# A nanobody against a CASTOR ACT domain-containing protein

How does a binder grip a surface that is greasy in one place, acidic in the next, and elsewhere offers mostly backbone? That is the problem posed by this site on a CASTOR ACT domain-containing protein, where strands run beside a loop containing proline and glycine. Any polar group buried here gives up water and needs a partner in return.

The target: MARMTLAVHSQLYSIHSFSPDASIAAEIFQQDMFFVGKTKDELSVVVPAELNLDSLEEESNWRCIEVIGPLGFSMTGILASVSGALADADISIFAISTFDTDYILVKRDKLSKAIIALKKKNYQITEY

The starting nanobody: EVQLVESGGGLVQAGGSLRLSCVASGIFLGSSMRAWYRQPPGNERDWVATIRGFVTIYADSVKGRFTVSRDNAKNTLYLQMNSLEPEDTATYYCWDNHQEIWGQGTLVTVSS

This is the structural model for those sequences.
Amino acid sequence: MARMTLAVHSQLYSIHSFSPDASIAAEIFQQDMFFVGKTKDELSVVVPAELNLDSLEEESNWRCIEVIGPLGFSMTGILASVSGALADADISIFAISTFDTDYILVKRDKLSKAIIALKKKNYQITEY
Amino acid sequence: EVQLVESGGGLVQAGGSLRLSCVASGIFLGSSMRAWYRQPPGNERDWVATIRGFVTIYADSVKGRFTVSRDNAKNTLYLQMNSLEPEDTATYYCWDNHQEIWGQGTLVTVSS
Repeated sequence: MARMTLAVHSQLYSIHSFSPDASIAAEIFQQDMFFVGKTKDELSVVVPAELNLDSLEEESNWRCIEVIGPLGFSMTGILASVSGALADADISIFAISTFDTDYILVKRDKLSKAIIALKKKNYQITEY
Repeated sequence: EVQLVESGGGLVQAGGSLRLSCVASGIFLGSSMRAWYRQPPGNERDWVATIRGFVTIYADSVKGRFTVSRDNAKNTLYLQMNSLEPEDTATYYCWDNHQEIWGQGTLVTVSS
């Protein structure tokens, strides 16, 4: 039975909100990791904390937990299980899914508690 | 039929090296995500390393000692293991996330 592995990124991230009509700054595409979500009501951007953006609102001091695996499109409940373990520990998250995996952001000051909660649920925790 | 077959395991002294192979058949390996896992005796199967395209990542316990690589011409994934320690003793498996399959495993035993 393979144990689910999560990786903790060393970087801090910020979550920015822009109007839906805002242009995406070119320097965002130079980052090793960023996320962009656009709806008719909002342009939401996740970037490393050192990148300064002129956004309408910003939520700072996030750490990222990445699902390493094992993963597959037919596998169910992976994000639900991780987010459930964190919810049981009273930890708020910001979750992002990509083609390959899921990313779970937690506030920096909650990271130690998050790691403890995840280890109790038998996740393997590694660091980037 | 799609299969992954690991090989290259064996008995080695601490400090030694081994190279494991995982040959894929029935599918082109390409640049999709592949991984190595290991199962120590009496324990769960734990992640060792992942390769996706040109990106490689490693578990903390093997970083700097193990290297994953891919040869698409041979449809083969490799794990180069250097500076082996007794705690590296395990059955090593490859995993393909697209096919969601495991190989049958190859045993590595590191003696002190």

Structures and outcomes here are all computed, with no affinity measurement behind them. Numbering is sequential along each chain, not an antibody scheme. Each variant is built from and compared with the incumbent, the best design so far.

## CDR2 and CDR3

Would I57V/N97H be a gain or a loss for binding? A predicted loss. In the starting design, I57 of CDR2 rests against target Y128, while N97 of CDR3 grazes target L71 and G72. Valine shortens the reach and histidine adds bulk near the loop, but the variant has no dependable pose to show which matters.

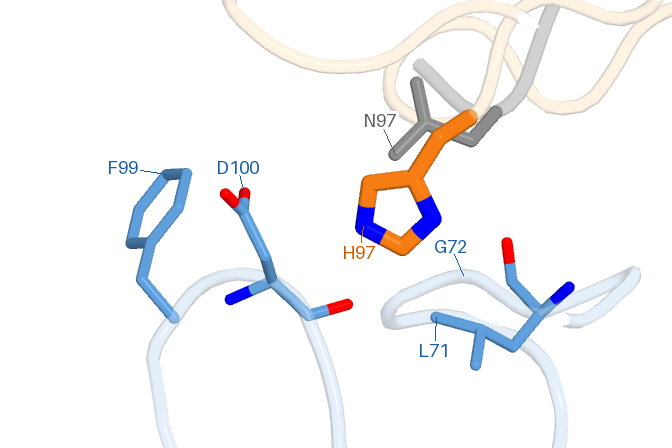
N97H beside target L71, G72, F99 and D100, with the old side chain gray, the new one orange and target residues blue. Dashes in these pictures mark polar contacts in a single prediction; some don't hold up in repeat predictions, and the text doesn't count them.

Is the binder improved by R52N/Y58N/A59L/E100L? It appears not; predicted binding worsens. The three CDR2 residues make only glancing contacts, but E100 in CDR3 hydrogen-bonds to target S74 and the backbone of F73 and S74. A leucine side chain cannot do that, though the variant's uncertain placement leaves the cause open.

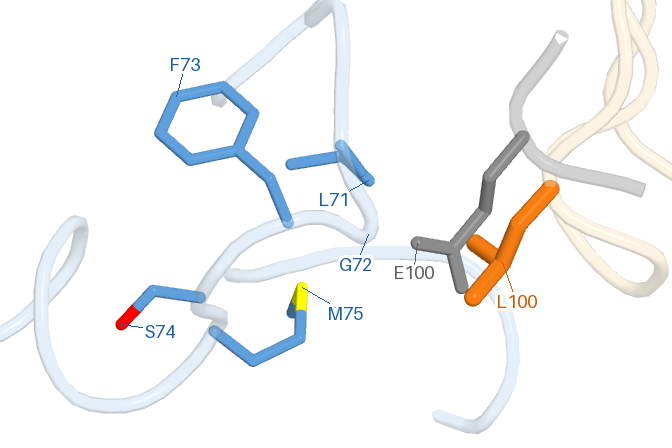
E100L beside target residues L71 through M75.

What does W95Y/H98R do to the interaction? It tightens it in the model. At CDR3 position 95, tyrosine keeps tryptophan's contact with target P70 and adds a hydrogen bond to the L71 backbone. R98 brushes target F73 and F99, where histidine had no steady partner. Either could help, and both carry forward.

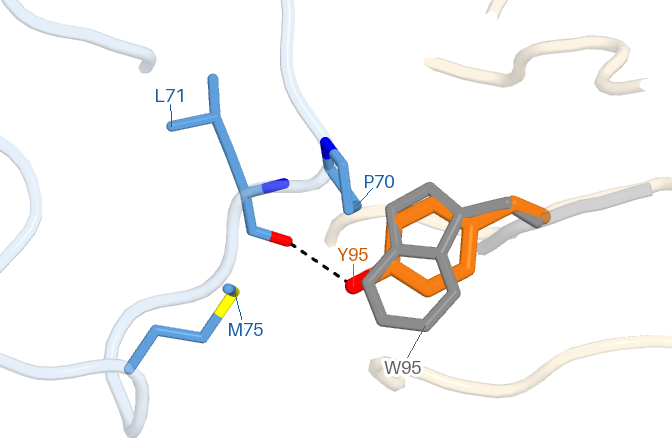
W95Y beside target P70, L71 and M75.

## The arginines and the aromatic at 95

Would R52L/R98F help or hurt? The prediction is a large loss. The incumbent's R52 forms a salt bridge with target D100, and R98 lies near target F99. No reliable pose emerges, but removing two positive charges beside an acidic patch is a plausible cause.

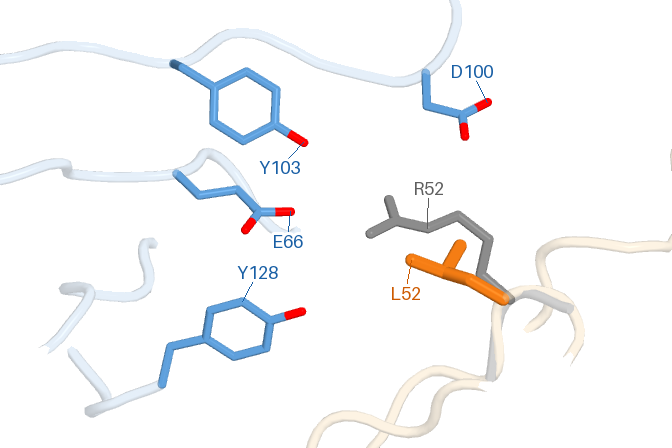
R52L, laid onto the earlier design's pose, beside target E66, D100, Y103 and Y128.

Does R52Y/I57S/Y58R/Y95Q make a better binder? It appears not; predicted binding is far worse. The mutations remove the charge facing target D100, the hydrocarbon against Y128 and the ring on P70, and alter a residue skimming T126. The model cannot settle on a placement, so blame cannot be divided.

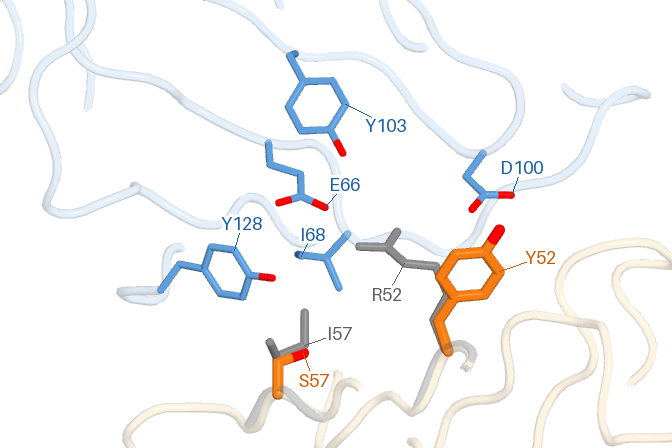
R52Y and I57S, laid onto the earlier design's pose, beside target E66, I68, D100, Y103 and Y128.

How does Y95F/E100I affect the interaction? It is predicted to loosen it greatly. Phenylalanine keeps the ring but lacks the hydroxyl, and isoleucine has no carboxylate. Both residues being replaced hydrogen-bond to the target's L71–S74 loop, so its polar groups may be left unsatisfied, although the variant's pose is unresolved.

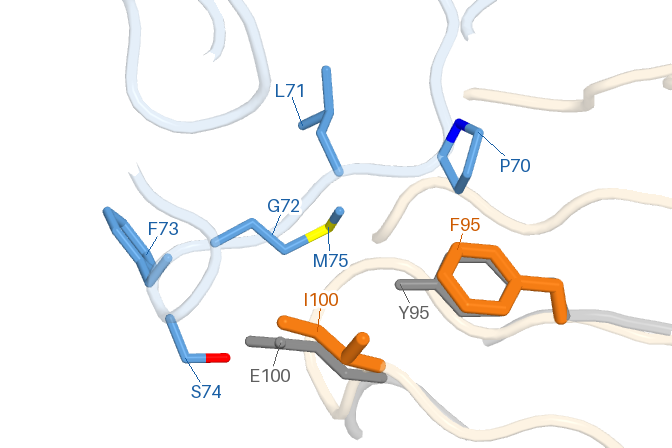
E100I and Y95F beside target residues P70 through M75.

## The rim and the acidic patch

Is G30S/V55S a gain or a loss? A predicted gain. Position 30 in CDR1 has no steady target contact before or after, and position 55 in CDR2 gives up a faint touch on target Y128. Elsewhere, R98 gains a salt bridge to target D100, while R52 now pairs with target E66. The serines may act indirectly, through loop shape, and both are kept.

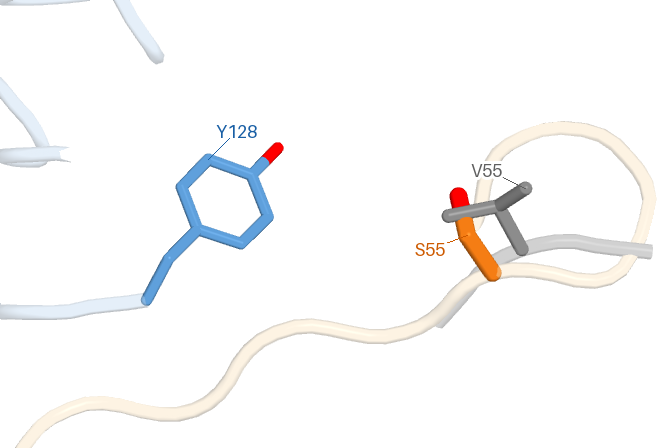
V55S beside target Y128.

Is the binder improved by F28S/R52H/Y58Q? It appears not; predicted binding hardly changes. Position 28 in CDR1 stays off the target. H52 trades the E66 salt bridge for packing and a hydrogen bond with target D100, while Q58 loses a backbone hydrogen bond to target T126. Binder M33 and T50 gain contact with target I68 as framework bonds to target R3 and N122 disappear. These exchanges may cancel, and the incumbent stays.

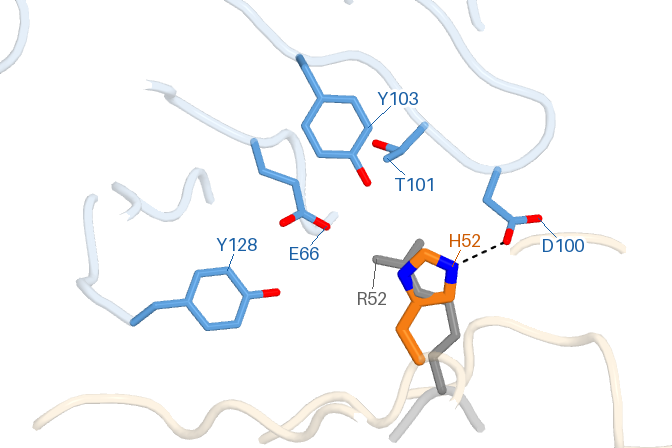
R52H beside target E66, D100, T101, Y103 and Y128.

## CDR3 along the target's loop

What does R52K/I57V/Y95W/E100Q do to the interaction? It loosens it sharply in the model. K52 preserves the bridge to target E66, and V57 still meets Y128. But W95 loses the packing on target P70 and the bond to L71, and Q100 swaps glutamate's bonds for one to the G72 backbone. The framework bonds go too. A poorer CDR3 fit is a reasonable suspect.

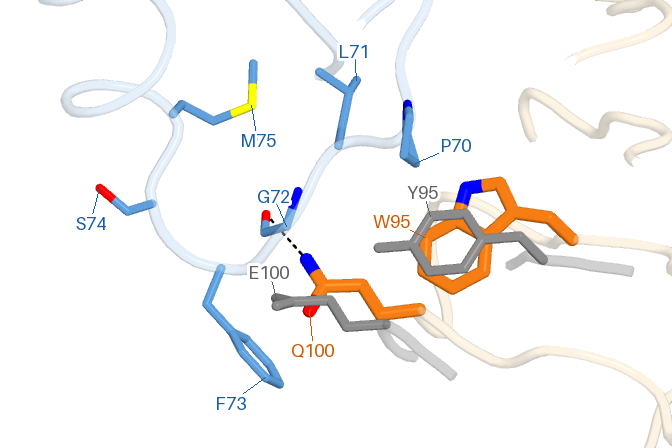
E100Q and Y95W beside target residues P70 through M75.

Would R98N/E100L be a gain or a loss? A large predicted loss. N98 has no steady contact, where arginine lay against target F99 and paired with D100. L100 keeps contact with target G72 but none of glutamate's hydrogen bonds, and the framework bonds again vanish. CDR3 thus gives up two polar attachments at once.

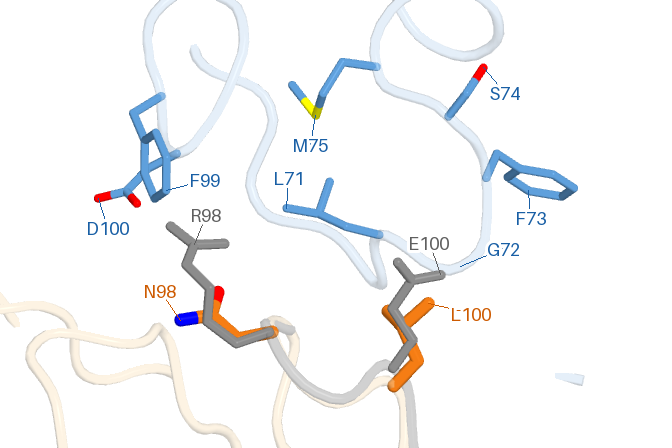
E100L and R98N beside target L71 through M75, F99 and D100.

Does R52N/E100N improve matters? Apparently not; the prediction is about level, and the incumbent remains. N52 loses the bridge to target E66, N100 merely rests on G72, and the framework bonds are lost. New packing by binder M33 and T50 on target I68 may compensate. Since glutamate's bonds prove dispensable here, the preceding loss more likely reflects the missing R98 or leucine's own poor fit.

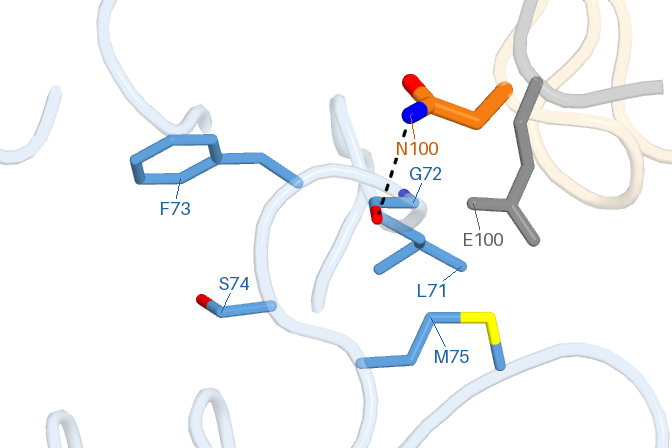
E100N beside target residues L71 through M75.

How does F28S/R52H/Q99E/E100P change the interaction? It is predicted to tighten it. S28 stays clear, H52 again bonds to target D100, E99 in CDR3 grazes F73, and P100 sits on G72. The framework bonds give way while M33 and T50 settle on target I68. F28S/R52H already appeared in a neutral variant, so the difference lies in the CDR3 pair or in keeping Y58. Proline may steady the loop. All four mutations carry forward.

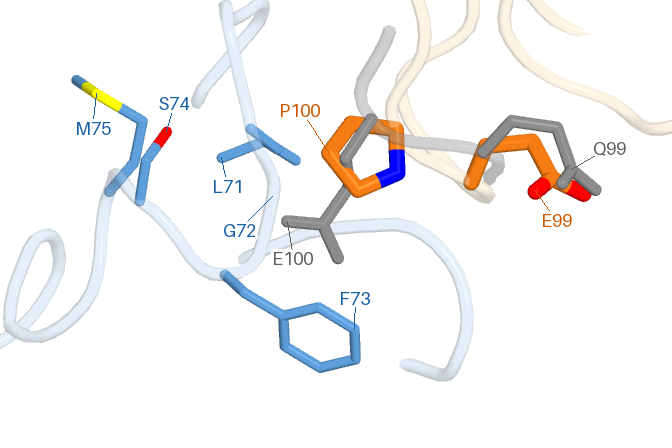
E100P and Q99E beside target residues L71 through M75.

## CDR1, CDR2 and the strand face

Would S32R/I57V/Y95W/P100N help or hurt binding? It is predicted to hurt. R32 in CDR1 only skims target D100, as serine did. V57 keeps target Y128 but no longer reaches A7 or T126, W95 packs without tyrosine's hydrogen bond, and N100 has just a light touch on G72. Binder N97 also trades backbone bonds with target I68 and L71 for one with D100, suggesting that CDR3 has shifted.

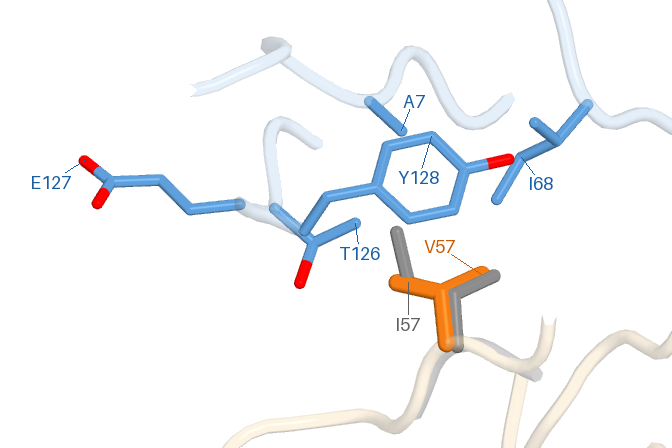
I57V beside target A7, I68, T126, E127 and Y128.

Is the binder improved by S32R/Y95W alone? It appears not; predicted binding worsens. R32 makes little contact, and W95 lies against target P70 and L71 without the hydrogen bond. CDR3 gains backbone bonds, yet M33 and T50 come away from target I68. Perhaps the larger ring disturbs the fit against the strands.

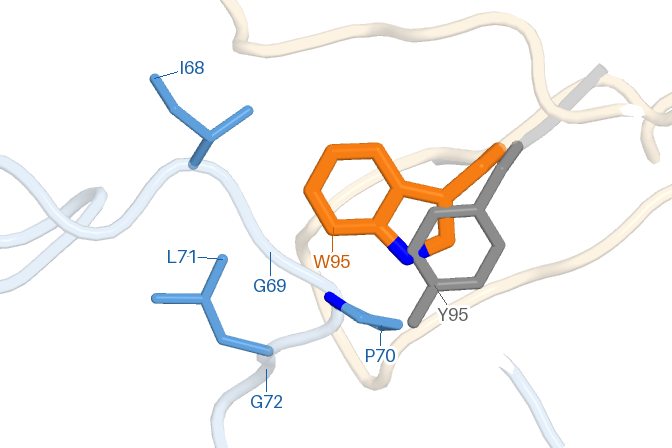
Y95W beside target residues I68 through G72.

What does S32D/T50V/A59P do to the interaction? It loosens it greatly in the model. D32 puts an acid near target D100. In CDR2, V50 still contacts target I68, but P59 loses alanine's light touch on Q124 and T126. Framework W47 leaves target I68, and I57 leaves A7 and T126. Charge repulsion or a proline-distorted backbone could be responsible.

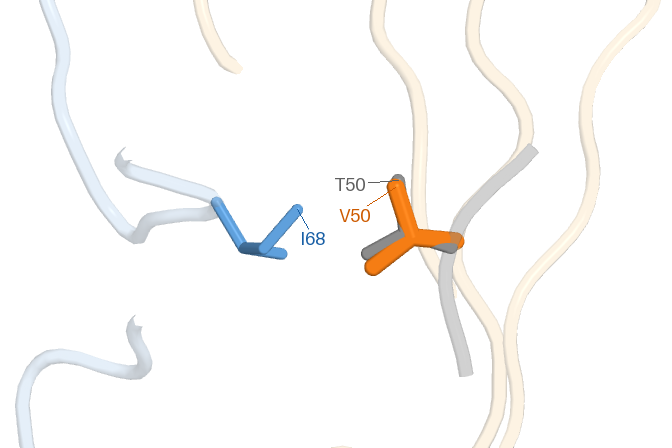
T50V beside target I68.

Is T50H/I57Y/Y95E/R98D a gain or a loss? A large predicted loss, with no trustworthy pose. Rings replace the compact residues against target I68 and Y128, a carboxylate replaces the ring on P70, and an acid replaces the arginine paired with D100. Any of these could be costly.

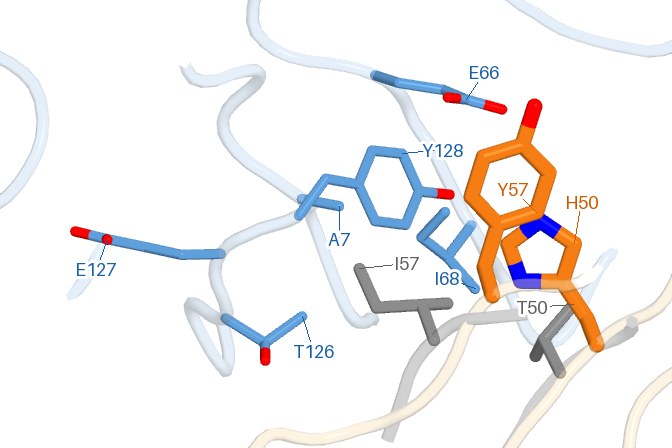
I57Y and T50H beside target A7, E66, I68, T126, E127 and Y128.

Does S32R/R34M/H52R/Y95W give a better binder? It appears not; predicted binding is much worse. Neither R32 nor M34 in CDR1 holds the target. R52 leaves target D100 for E66 and Y103, and W95 loses the bond to L71. Meanwhile M33 parts from target T101 and T50 from I68, so the restored salt bridge evidently does not offset the other changes.

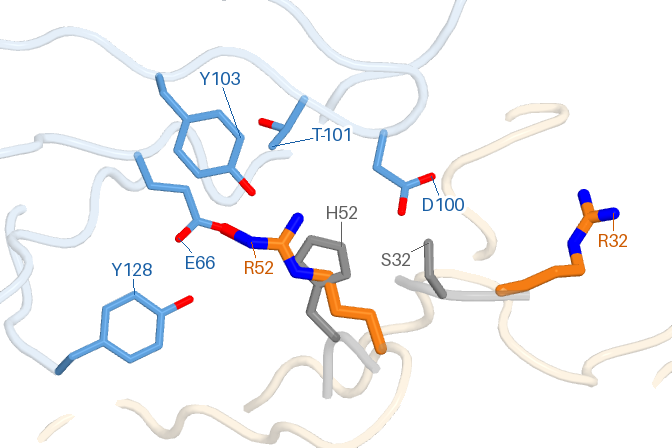
H52R and S32R beside target E66, D100, T101, Y103 and Y128.

What does L29I/S32R/R34M do to the interaction? It tightens it in the model, and all three mutations are kept. None of these CDR1 residues has a steady target contact in the variant, so contacts do not explain the gain. Because S32R/R34M is tolerated here, suspicion for the preceding loss falls on H52R and Y95W, though L29I also differs.

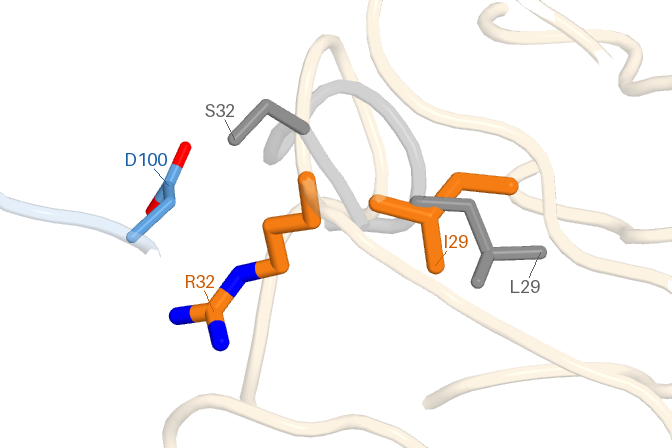
S32R and L29I near target D100.

Would T50V/S55M/I57W be a gain or a loss? A large predicted loss. V50 stays on target I68, M55 now leans on Y128, and W57 spreads over A7, E66, I68 and Y128 while leaving T126. Despite this added contact, N97 loses its bond to the target I68 backbone. The extra bulk may displace the binder, or threonine's hydroxyl may be missed.

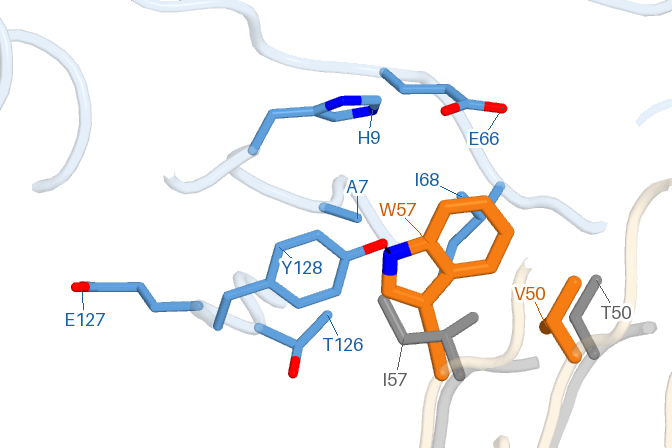
I57W and T50V beside target A7, H9, E66, I68, T126, E127 and Y128.

## The whole interface

The best design is the incumbent formed by L29I/S32R/R34M. It is predicted to bind far better than the start, with a confidently modelled interface, and carries F28S/L29I/G30S/S32R/R34M/R52H/V55S/W95Y/H98R/Q99E/E100P.

Its sequence: EVQLVESGGGLVQAGGSLRLSCVASGISISSRMMAWYRQPPGNERDWVATIHGFSTIYADSVKGRFTVSRDNAKNTLYLQMNSLEPEDTATYYCYDNREPIWGQGTLVTVSS

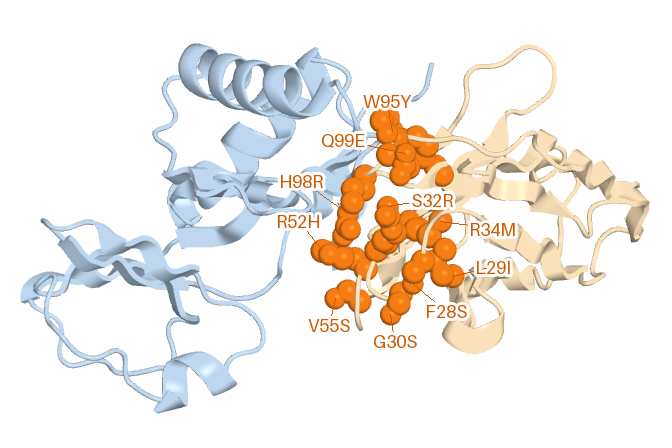
The final complex, target pale blue and binder pale orange, with side chains that differ from the start as orange spheres.

So what does this target want? On its strands, the predictions favor closely fitted packing: binder M33, W47 and T50 around target I68, and I57 on T126 and Y128, with Y58 hydrogen-bonding to T126 through its backbone. Along its loop, they favor Y37 and Y95 against target P70, N97 bonding to the backbone of I68 and L71, and a compact residue such as proline at 100 over G72. At target D100, they favor a positive side chain from position 98 and a hydrogen-bonding one such as histidine from 52.

The predictions disfavor replacing R98, T50 or Y95, shrinking or enlarging I57, and putting leucine or isoleucine at 100. Each of these comes from combined mutations, so each is an inference. Throughout, the models favor side chains that preserve the fit across strands and loop over those that simply cover more of the target.